Researcher: The target is a ribosomal L7Ae/L30e/S12e/Gadd45 family protein from Eubacteriales, possibly a single domain of it: MDNRLLSLLGIARRAGKLCLGSDAVQETALKGGCPLILFASDLSPRTARTVLAAAAKGNVETATLRENMDEIGCAIGKRTGVIAVNDKGFAKKLLALNAED

The starting nanobody is: QVQLVESGGGLVQAGDSLRLSCAASGRTSFLLITAWFRQAPGKEREFVAAIVLLDGSTYYADSVRGRFTISKDNAKNTVNLRMNSLKSEDTAIYYCAAITTGPLSGLVEPESYKYWGQGTQVTVSS

Structure prediction before any mutation:
């Protein structure tokens, strides 16, 4: 089964439009924000709370993916539970794909 | 395709407790916030309580704070609203709602929610 969201995420990674990992994403959210922060479905509640606090302070939109950290890792080459999308175009498309059934 | 079904409504007396449940089915792993709203006859739908599913954070309208508790049950895939010390002013249709995206500042706005249940009636008599 093709996963259009993970494919697009891979393209965004190669385009240099992703910031990966809890610490880096929190810094991005606090220093000017970004269009979108994505969470893996299996992200720990403690990490989620910390990143959500930074996203709220930066007024950054968030979404939780259906995919877990392992699936994300296979798609983008690095296992992570937290991704900032630093491009409005990719963010809009990723949100649309995540909303599809 | 997320489906939400409320249960637990009914007729009770003032001072009683009642527990509402919201069962979610379909692709629920992408839901960010589940909330309860209510609508009394002739009034606008108003925010009651919300839970952020990822970290368990909860939020309450001032009118219910201290009396109502929202919680999640991961085993049953439900979000519950325990309503204590019910008042006649709590009489309304209670709706479960859910969203997948958005800043947390939008959690009190009905317009932010994509998925809605059909509602369950709660009637509190004096």
């Amino acid at each position: 089964m093709d996963n259009r969201l993970l494919s697009l995420l891979g393209i965004a990674r190669r385009a240099g439009k992703l910031c990966l990992g809890s610490d880096a994403v929190q810094e991005t959210a606090l220093k000017g924000g970004c269009p979108l922060i994505l969470f893996a479905s299996d992200l720990s509640p403690r990490t989620a709370r910390t990143v959500l606090a930074a996203a709220a302070k930066g007024n950054v939109e968030t979404a939780t993916l259906r995919e877990n950290m392992d699936e994300i890792g296979c798609a983008i080459g690095k296992r992570t539970g937290v991704i900032a999308v630093n491009d409005k175009g990719f963010a809009k498309k990723l949100l649309a794909l995540n909303a599809e059934d | 395709q997320v489906q939400l079904v409320e249960s637990g409504g009914g007729l009770v007396q003032a001072g009683d407790s009642l527990r509402l449940s919201c069962a979610a089915s379909g692709r629920t792993s992408f839901l960010l916030i589940t909330a309860w709203f209510r609508q009394a006859p002739g009034k606008e739908r108003e925010f009651v309580a919300a839970i952020v599913l990822l970290d368990g954070s909860t939020y309450y309208a001032d009118s219910v704070r201290g009396r109502f508790t929202i919680s999640k049950d991961n085993a049953k895939n439900t979000v519950n609203l325990r309503m204590n010390s019910l008042k006649s002013e709590d009489t309304a249709i209670y709706y479960c709602a859910a969203i997948t995206t958005g800043p947390l500042s939008g959690l009190v706005e009905p317009e932010s929610y994509k998925y809605w249940g059909q509602g369950t009636q709660v009637t509190v008599s004096s």

Modeller: All structures and changes in binding discussed here are predictions, not measurements.

Researcher: Numbering the nanobody sequentially along its chain, what does F30A/L104M do, in CDR1 and CDR3?

Modeller: It ranks lower than the starting design, our reference. Neither can be placed on the target with confidence, so no contacts explain the effect of removing the ring at 30 and putting a flexible methionine at 104.

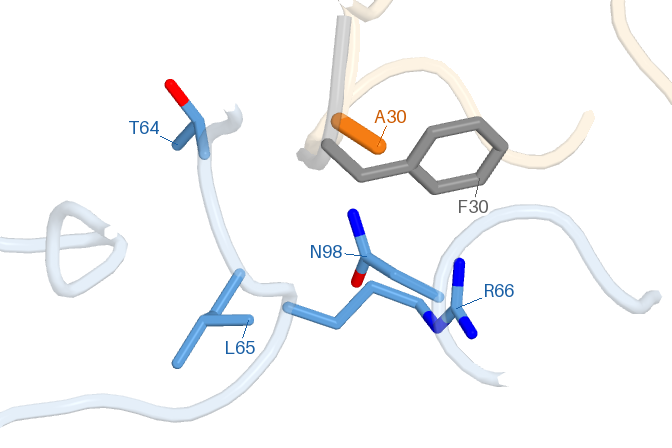
F30A beside target Thr64, Leu65, Arg66 and Asn98, with the old side chain gray, the new one orange and target residues blue. In every panel, a dashed line is a polar contact in that particular model; the text counts only contacts that most of the models share.

Researcher: How about L32F/T101L, in the same two loops?

Modeller: That scores below the reference. Position 32 becomes aromatic and 101 trades its hydroxyl for a larger hydrocarbon, but the binding mode stays uncertain.

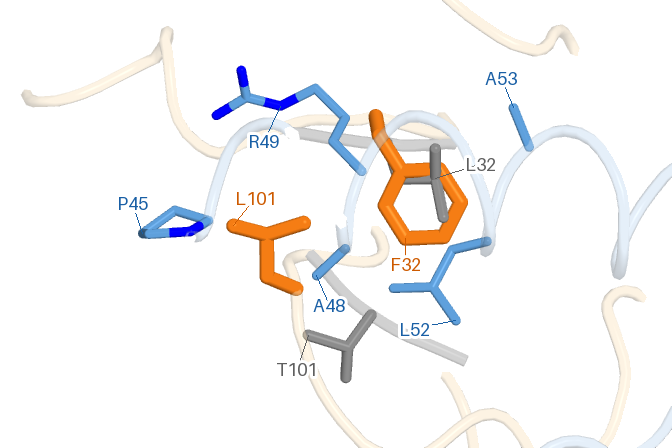
L32F/T101L near target Ala48, Arg49 and Leu52, with the old binder overlaid on the new pose.

Researcher: And R27S/T101N?

Modeller: Predicted binding is weaker. CDR1 loses a positive charge and CDR3 gains an amide, with no dependable placement to interpret.

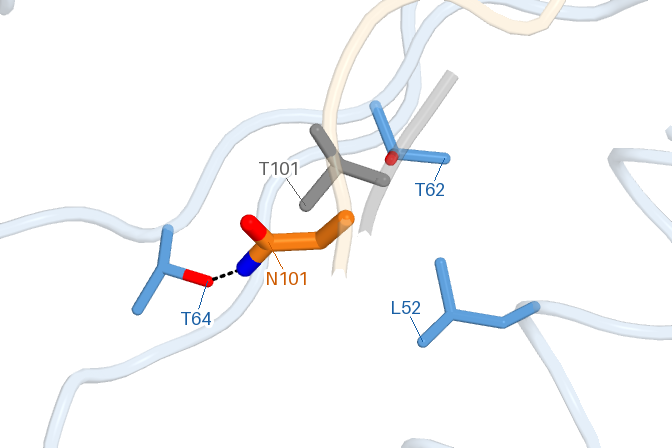
T101N near target Leu52, Thr62 and Thr64, with the old binder superimposed on the new pose.

Researcher: R27E/L54Y reverses that CDR1 charge and adds an aromatic ring to CDR2. How does it fare?

Modeller: It ranks worse. Where the nanobody sits is still unresolved, so I can't attribute the drop to either substitution.

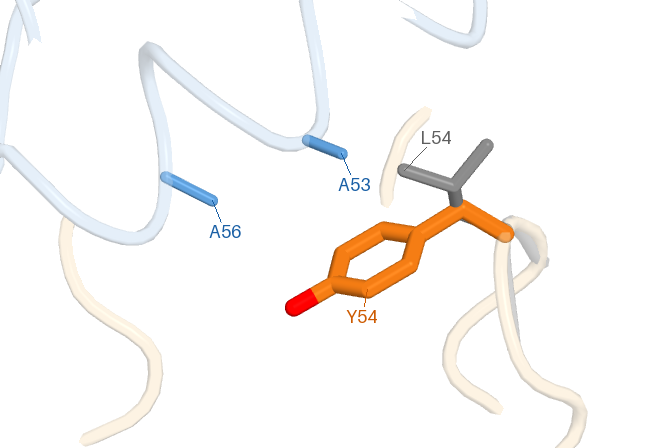
L54Y near target Ala53 and Ala56, with the old binder overlaid on the new pose.

Researcher: What about F30V/G102A?

Modeller: The pair is computed to be unfavorable. Valine shrinks position 30 and alanine restricts the CDR3 backbone, but no reliable interface emerges.

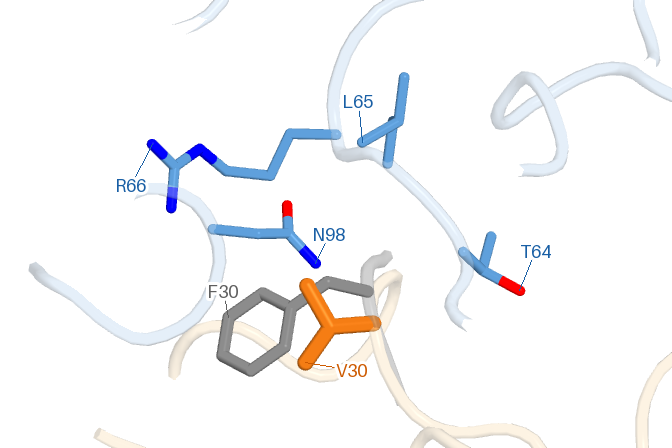
F30V alongside target Thr64, Leu65, Arg66 and Asn98.

Researcher: And R27W/G102D?

Modeller: This candidate also ranks lower. With a bulky indole in CDR1 and an acid replacing the CDR3 glycine, the pose remains too uncertain to offer a reason.

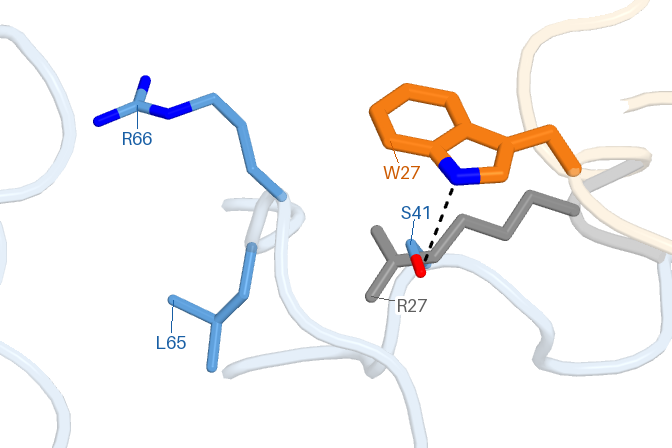
R27W near target Ser41, Leu65 and Arg66, with the old binder superimposed on the new pose.

Researcher: What happens with S29Y/L104A?

Modeller: It scores below the starting design, which remains the reference. CDR1 gains bulk and CDR3 loses some, again without contacts I could trust.

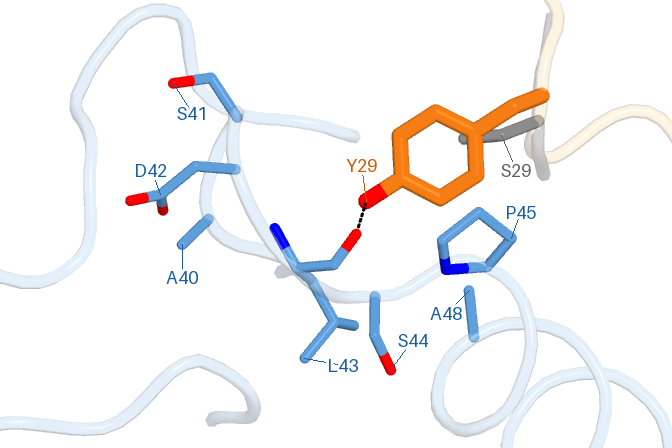
S29Y near the target stretch from Ala40 to Pro45, with the old binder overlaid on the new pose.

Researcher: How does F30N/V52L do, in CDR1 and CDR2?

Modeller: It ranks higher and becomes the reference. There is now a credible pose. Binder Asn30 rests against target Leu65 and Arg66 and hydrogen-bonds to the backbone of target Asn98, which a phenylalanine side chain could not do. Binder Leu52 makes a hydrophobic contact with the target's own Leu52, on a helix. Both look sensible, and the credit can't be divided.

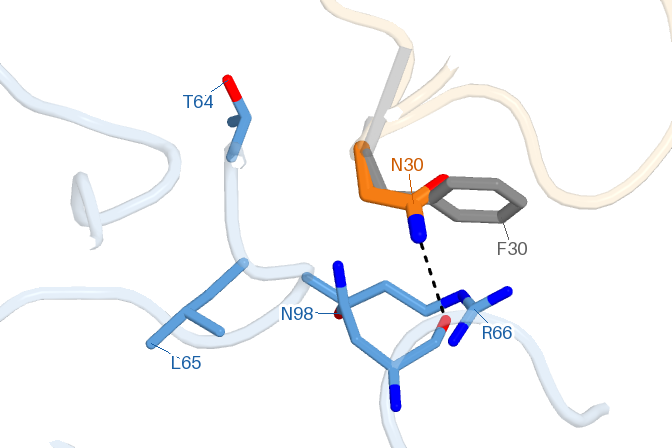
F30N beside target Thr64, Leu65, Arg66 and Asn98.

Researcher: From there, what about N30F/T101R?

Modeller: Predicted binding is much weaker, and the pose becomes unreliable. Restoring phenylalanine removes the amide that bonds to target Asn98. In the reference, binder Thr101 hydrogen-bonds to target Glu61 and the Thr62 backbone while touching Ala63 and Leu95. Arginine might seem a good partner for Glu61, but it may be too long for that spot. Either substitution could be responsible.

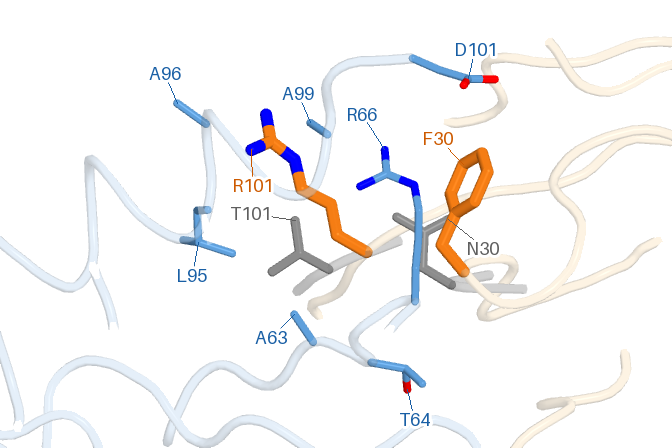
N30F/T101R among target Ala63, Thr64, Arg66, Leu95 and Asp101.

Researcher: And N30L/G102Q?

Modeller: That ranks far worse, also without a trustworthy placement. Leucine is close to asparagine in size but has no side-chain hydrogen bond to offer. Binder Gly102 bonds backbone to backbone with Thr62 on a target strand, and adding a side chain could disturb that close approach. The two effects aren't separated.

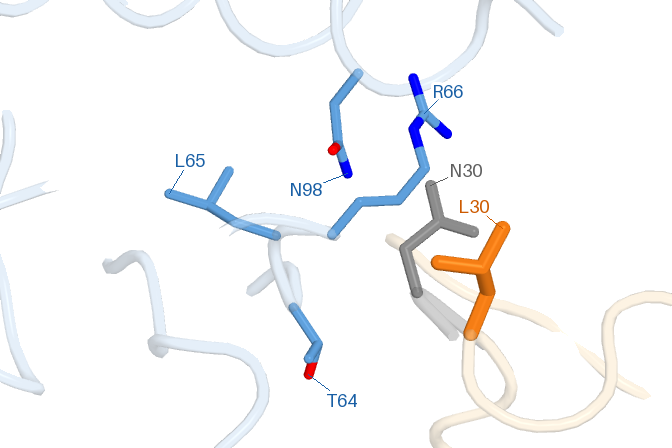
N30L next to target Thr64, Leu65, Arg66 and Asn98.

Researcher: What does L52I/D55A do in CDR2?

Modeller: It scores far above the reference and takes its place. Binder Ile52 keeps the contact with target Leu52. Binder Asp55 lay against target Ala48, Arg49 and Leu52, with no salt bridge to the arginine. Ala55 still touches Ala48 and Arg49 and keeps the backbone hydrogen bond to Arg49. Removing a poorly compensated charge from the helix face may help, though isoleucine could also fit better.

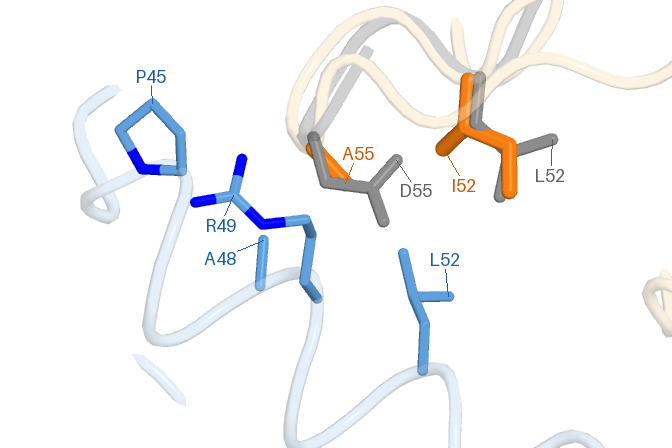
L52I/D55A against target Pro45, Ala48, Arg49 and Leu52.

Researcher: And P103K alone, in CDR3?

Modeller: It ranks far higher, so it is carried forward. Binder Pro103 only grazed target Asn59, Val60 and Glu61, whereas Lys103 lies against Asn59 and Glu61. Binder Leu104 also comes into contact with target Ala56. A positive side chain plausibly suits the nearby glutamate, although no salt bridge is modelled, and losing proline may let the loop settle closer.

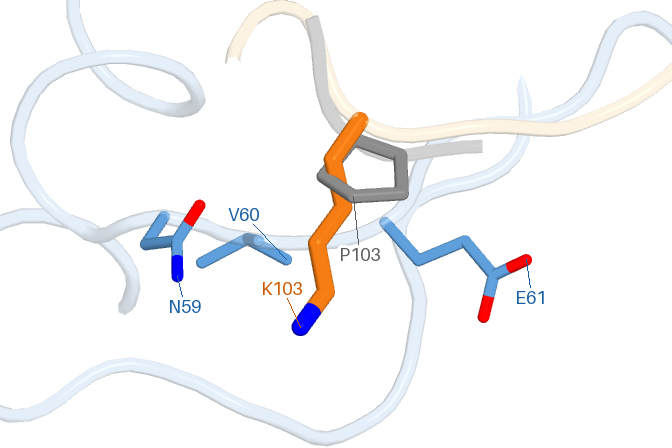
P103K beside target Asn59, Val60 and Glu61.

Researcher: How does S29E/L54V compare?

Modeller: It ranks about level, and the reference stays. Binder Ser29 only brushed the target around Ser41 and Thr64 to Arg66, while Glu29 leans on Arg66 without forming a salt bridge. At binder position 54, valine keeps leucine's contact with target Phe39 and exchanges Thr64 for Ala48. Both may be neutral, or they may cancel.

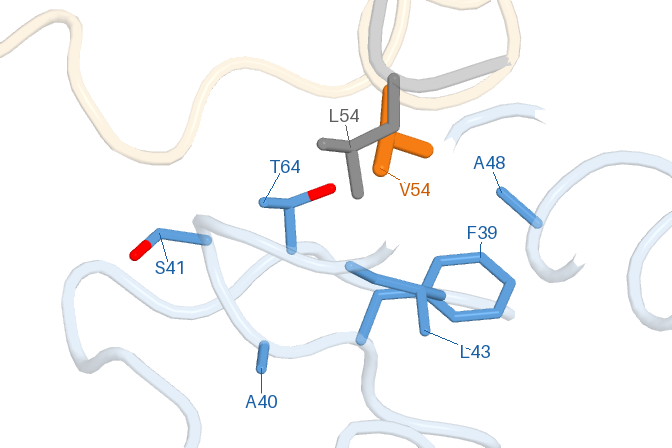
L54V near target Phe39, Leu43, Ala48 and Thr64.

Researcher: What about L32Y/L54I?

Modeller: Predicted binding is essentially unchanged, so neither is kept. Binder Leu32 touched target Phe39; Tyr32 also reaches Thr62 and Ala63 and hydrogen-bonds to Thr62. Binder Ile54, like valine, meets target Phe39 and Ala48 in place of Phe39 and Thr64. However, the backbone hydrogen bond between binder Thr100 and target Thr64 disappears, perhaps offsetting the new contacts.

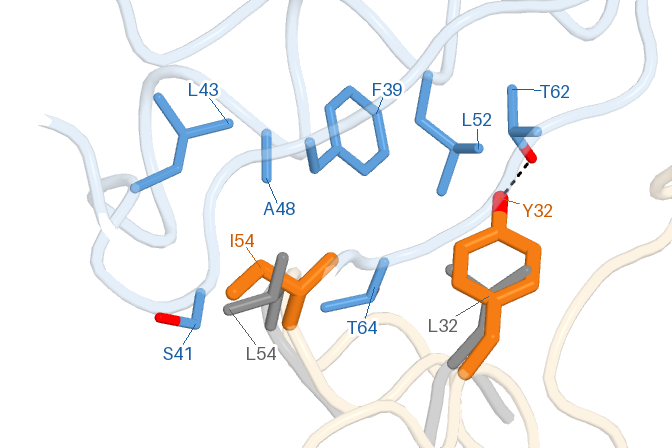
L32Y/L54I among target Phe39, Ala48, Leu52, Thr62 and Thr64.

Researcher: And L32V/A55Y?

Modeller: That is computed to be strongly unfavorable, and confidence in the pose is lost. Valine may be too short to reach target Phe39 as binder Leu32 does. Tyrosine puts a large ring where binder Ala55 sits close to target Ala48 and Arg49. Crowding there is plausible, but this pair doesn't establish it.

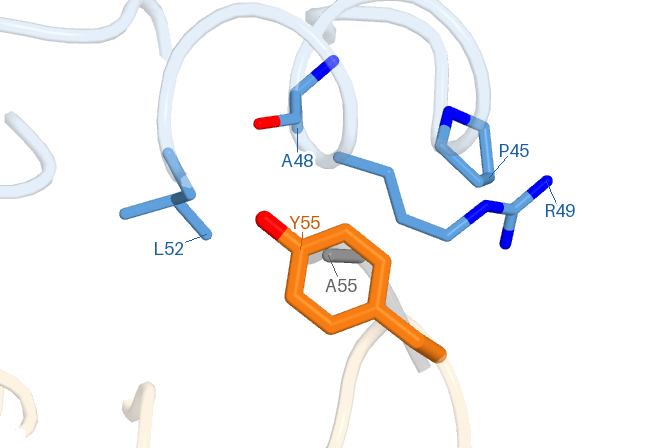
A55Y by target Pro45, Ala48, Arg49 and Leu52.

Researcher: What is the result for L32F/T101S?

Modeller: It ranks better and is the new reference. Binder Phe32 contacts target Leu52 and Thr62 instead of Phe39. Binder Ser101 retains threonine's hydrogen bond to target Glu61 and its contact with Ala63, but gives up Leu95 and the bond to the Thr62 backbone.

Farther along CDR3, binder Lys114 gains a hydrogen bond to the backbone of target Ala99, and binder Tyr115 gains one to target Asp101. Meanwhile, binder Arg27 leaves target Asp101, Lys103 leaves target Asn59, and Gly102 loses a hydrogen bond to target Thr62, though their backbones stay paired. The interface seems to readjust as a whole. L32F ranked lower when combined with T101L in the starting design, so its value may depend on context.

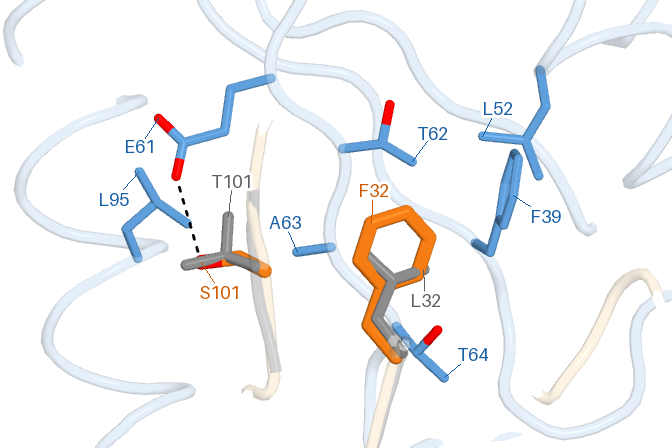
L32F/T101S among target Phe39, Leu52, Glu61, Thr62, Ala63 and Leu95.

Researcher: What does N30D do by itself?

Modeller: It scores below the reference. Binder Asp30 forms a salt bridge with target Arg66, but loses asparagine's contact with Leu65 and its hydrogen bonds to Asn98, which in this reference involve both backbone and side chain. The bonds from binder Thr100, Lys114 and Tyr115 to target Thr64, Ala99 and Asp101, respectively, go too. Aspartate cannot donate a side-chain hydrogen bond, which suggests the amide matters more here than a charge pair.

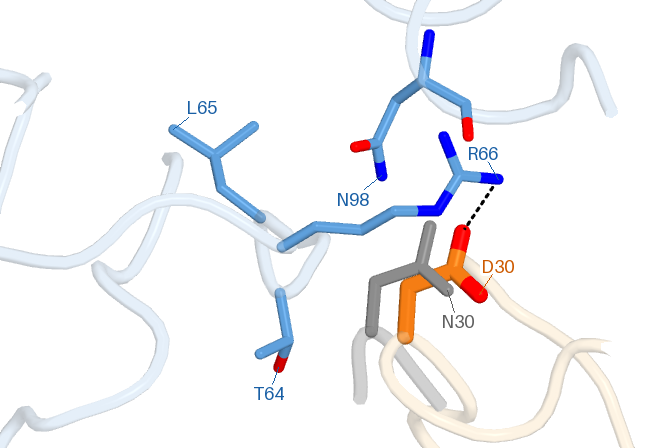
N30D beside target Thr64, Leu65, Arg66 and Asn98.

Researcher: And A55L?

Modeller: Predicted binding is weaker, so alanine stays. Binder Leu55 keeps alanine's contacts with target Ala48 and Arg49, including the backbone hydrogen bond, and adds Pro45 and Leu52. Binder Arg27 picks up target Asp101, Ser101 presses closer to target Glu61, and Lys103 regains target Asn59. Yet binder Tyr115 loses its hydrogen bond to target Asp101. The contacts don't fully explain the drop; the extra bulk may shift the nanobody off its preferred seat.

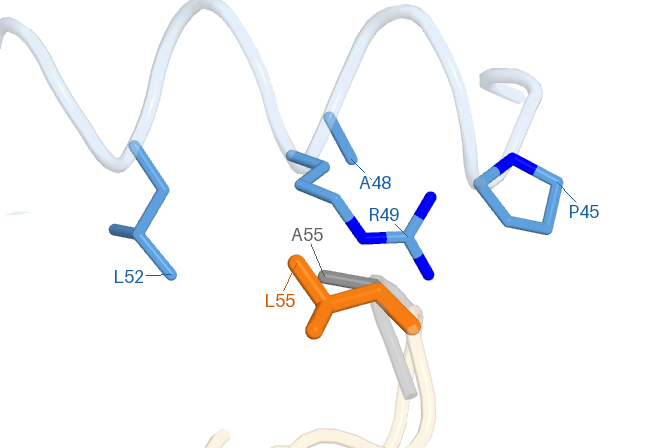
A55L against target Pro45, Ala48, Arg49 and Leu52.

Researcher: Which design is best overall?

Modeller: The one carrying F30N/L32F/V52I/D55A/T101S/P103K. It ranks far higher than the start and has a confidently predicted interface. Its sequence is: QVQLVESGGGLVQAGDSLRLSCAASGRTSNLFITAWFRQAPGKEREFVAAIILLAGSTYYADSVRGRFTISKDNAKNTVNLRMNSLKSEDTAIYYCAAITSGKLSGLVEPESYKYWGQGTQVTVSS

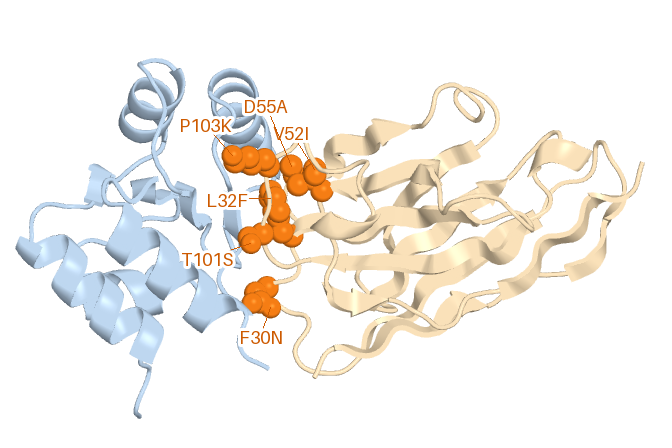
The whole final complex, with the target pale blue, the binder pale orange and side chains that differ from the start as orange spheres.

Researcher: What does this target want from a binder?

Modeller: The predictions favor a CDR3 that runs along the target strand, with binder Thr100 and Gly102 bonding through their backbones to target Thr64 and Thr62. Beside target Glu61, they favor a small hydroxyl side chain at binder 101 and lysine rather than proline at 103. Binder Ser105 adds a hydrogen bond to target Asn59, and binder Lys114 and Tyr115 engage target Asp101 through a salt bridge and a hydrogen bond.

At binder 30, they favor a neutral amide that reaches target Asn98. Target Phe39, Ala48 and Leu52 are covered by hydrophobic side chains: binder Phe32, Ile52 and Leu54, with valine or isoleucine apparently tolerated at 54. Binder 55 does best as a small, uncharged alanine against the helix at target Ala48 and Arg49.

The clearest things to avoid are aspartate at binder 30 and leucine at 55, each computed to be unfavorable alone despite a new salt bridge or broader contact. Hydrophobic residues at 30, larger residues at 101, replacing Gly102 and tyrosine at 55 also accompany lower rankings, though only in paired substitutions. Of the substitutions kept, only P103K is shown to help by itself, so the others are best regarded as combinations the predictions favor.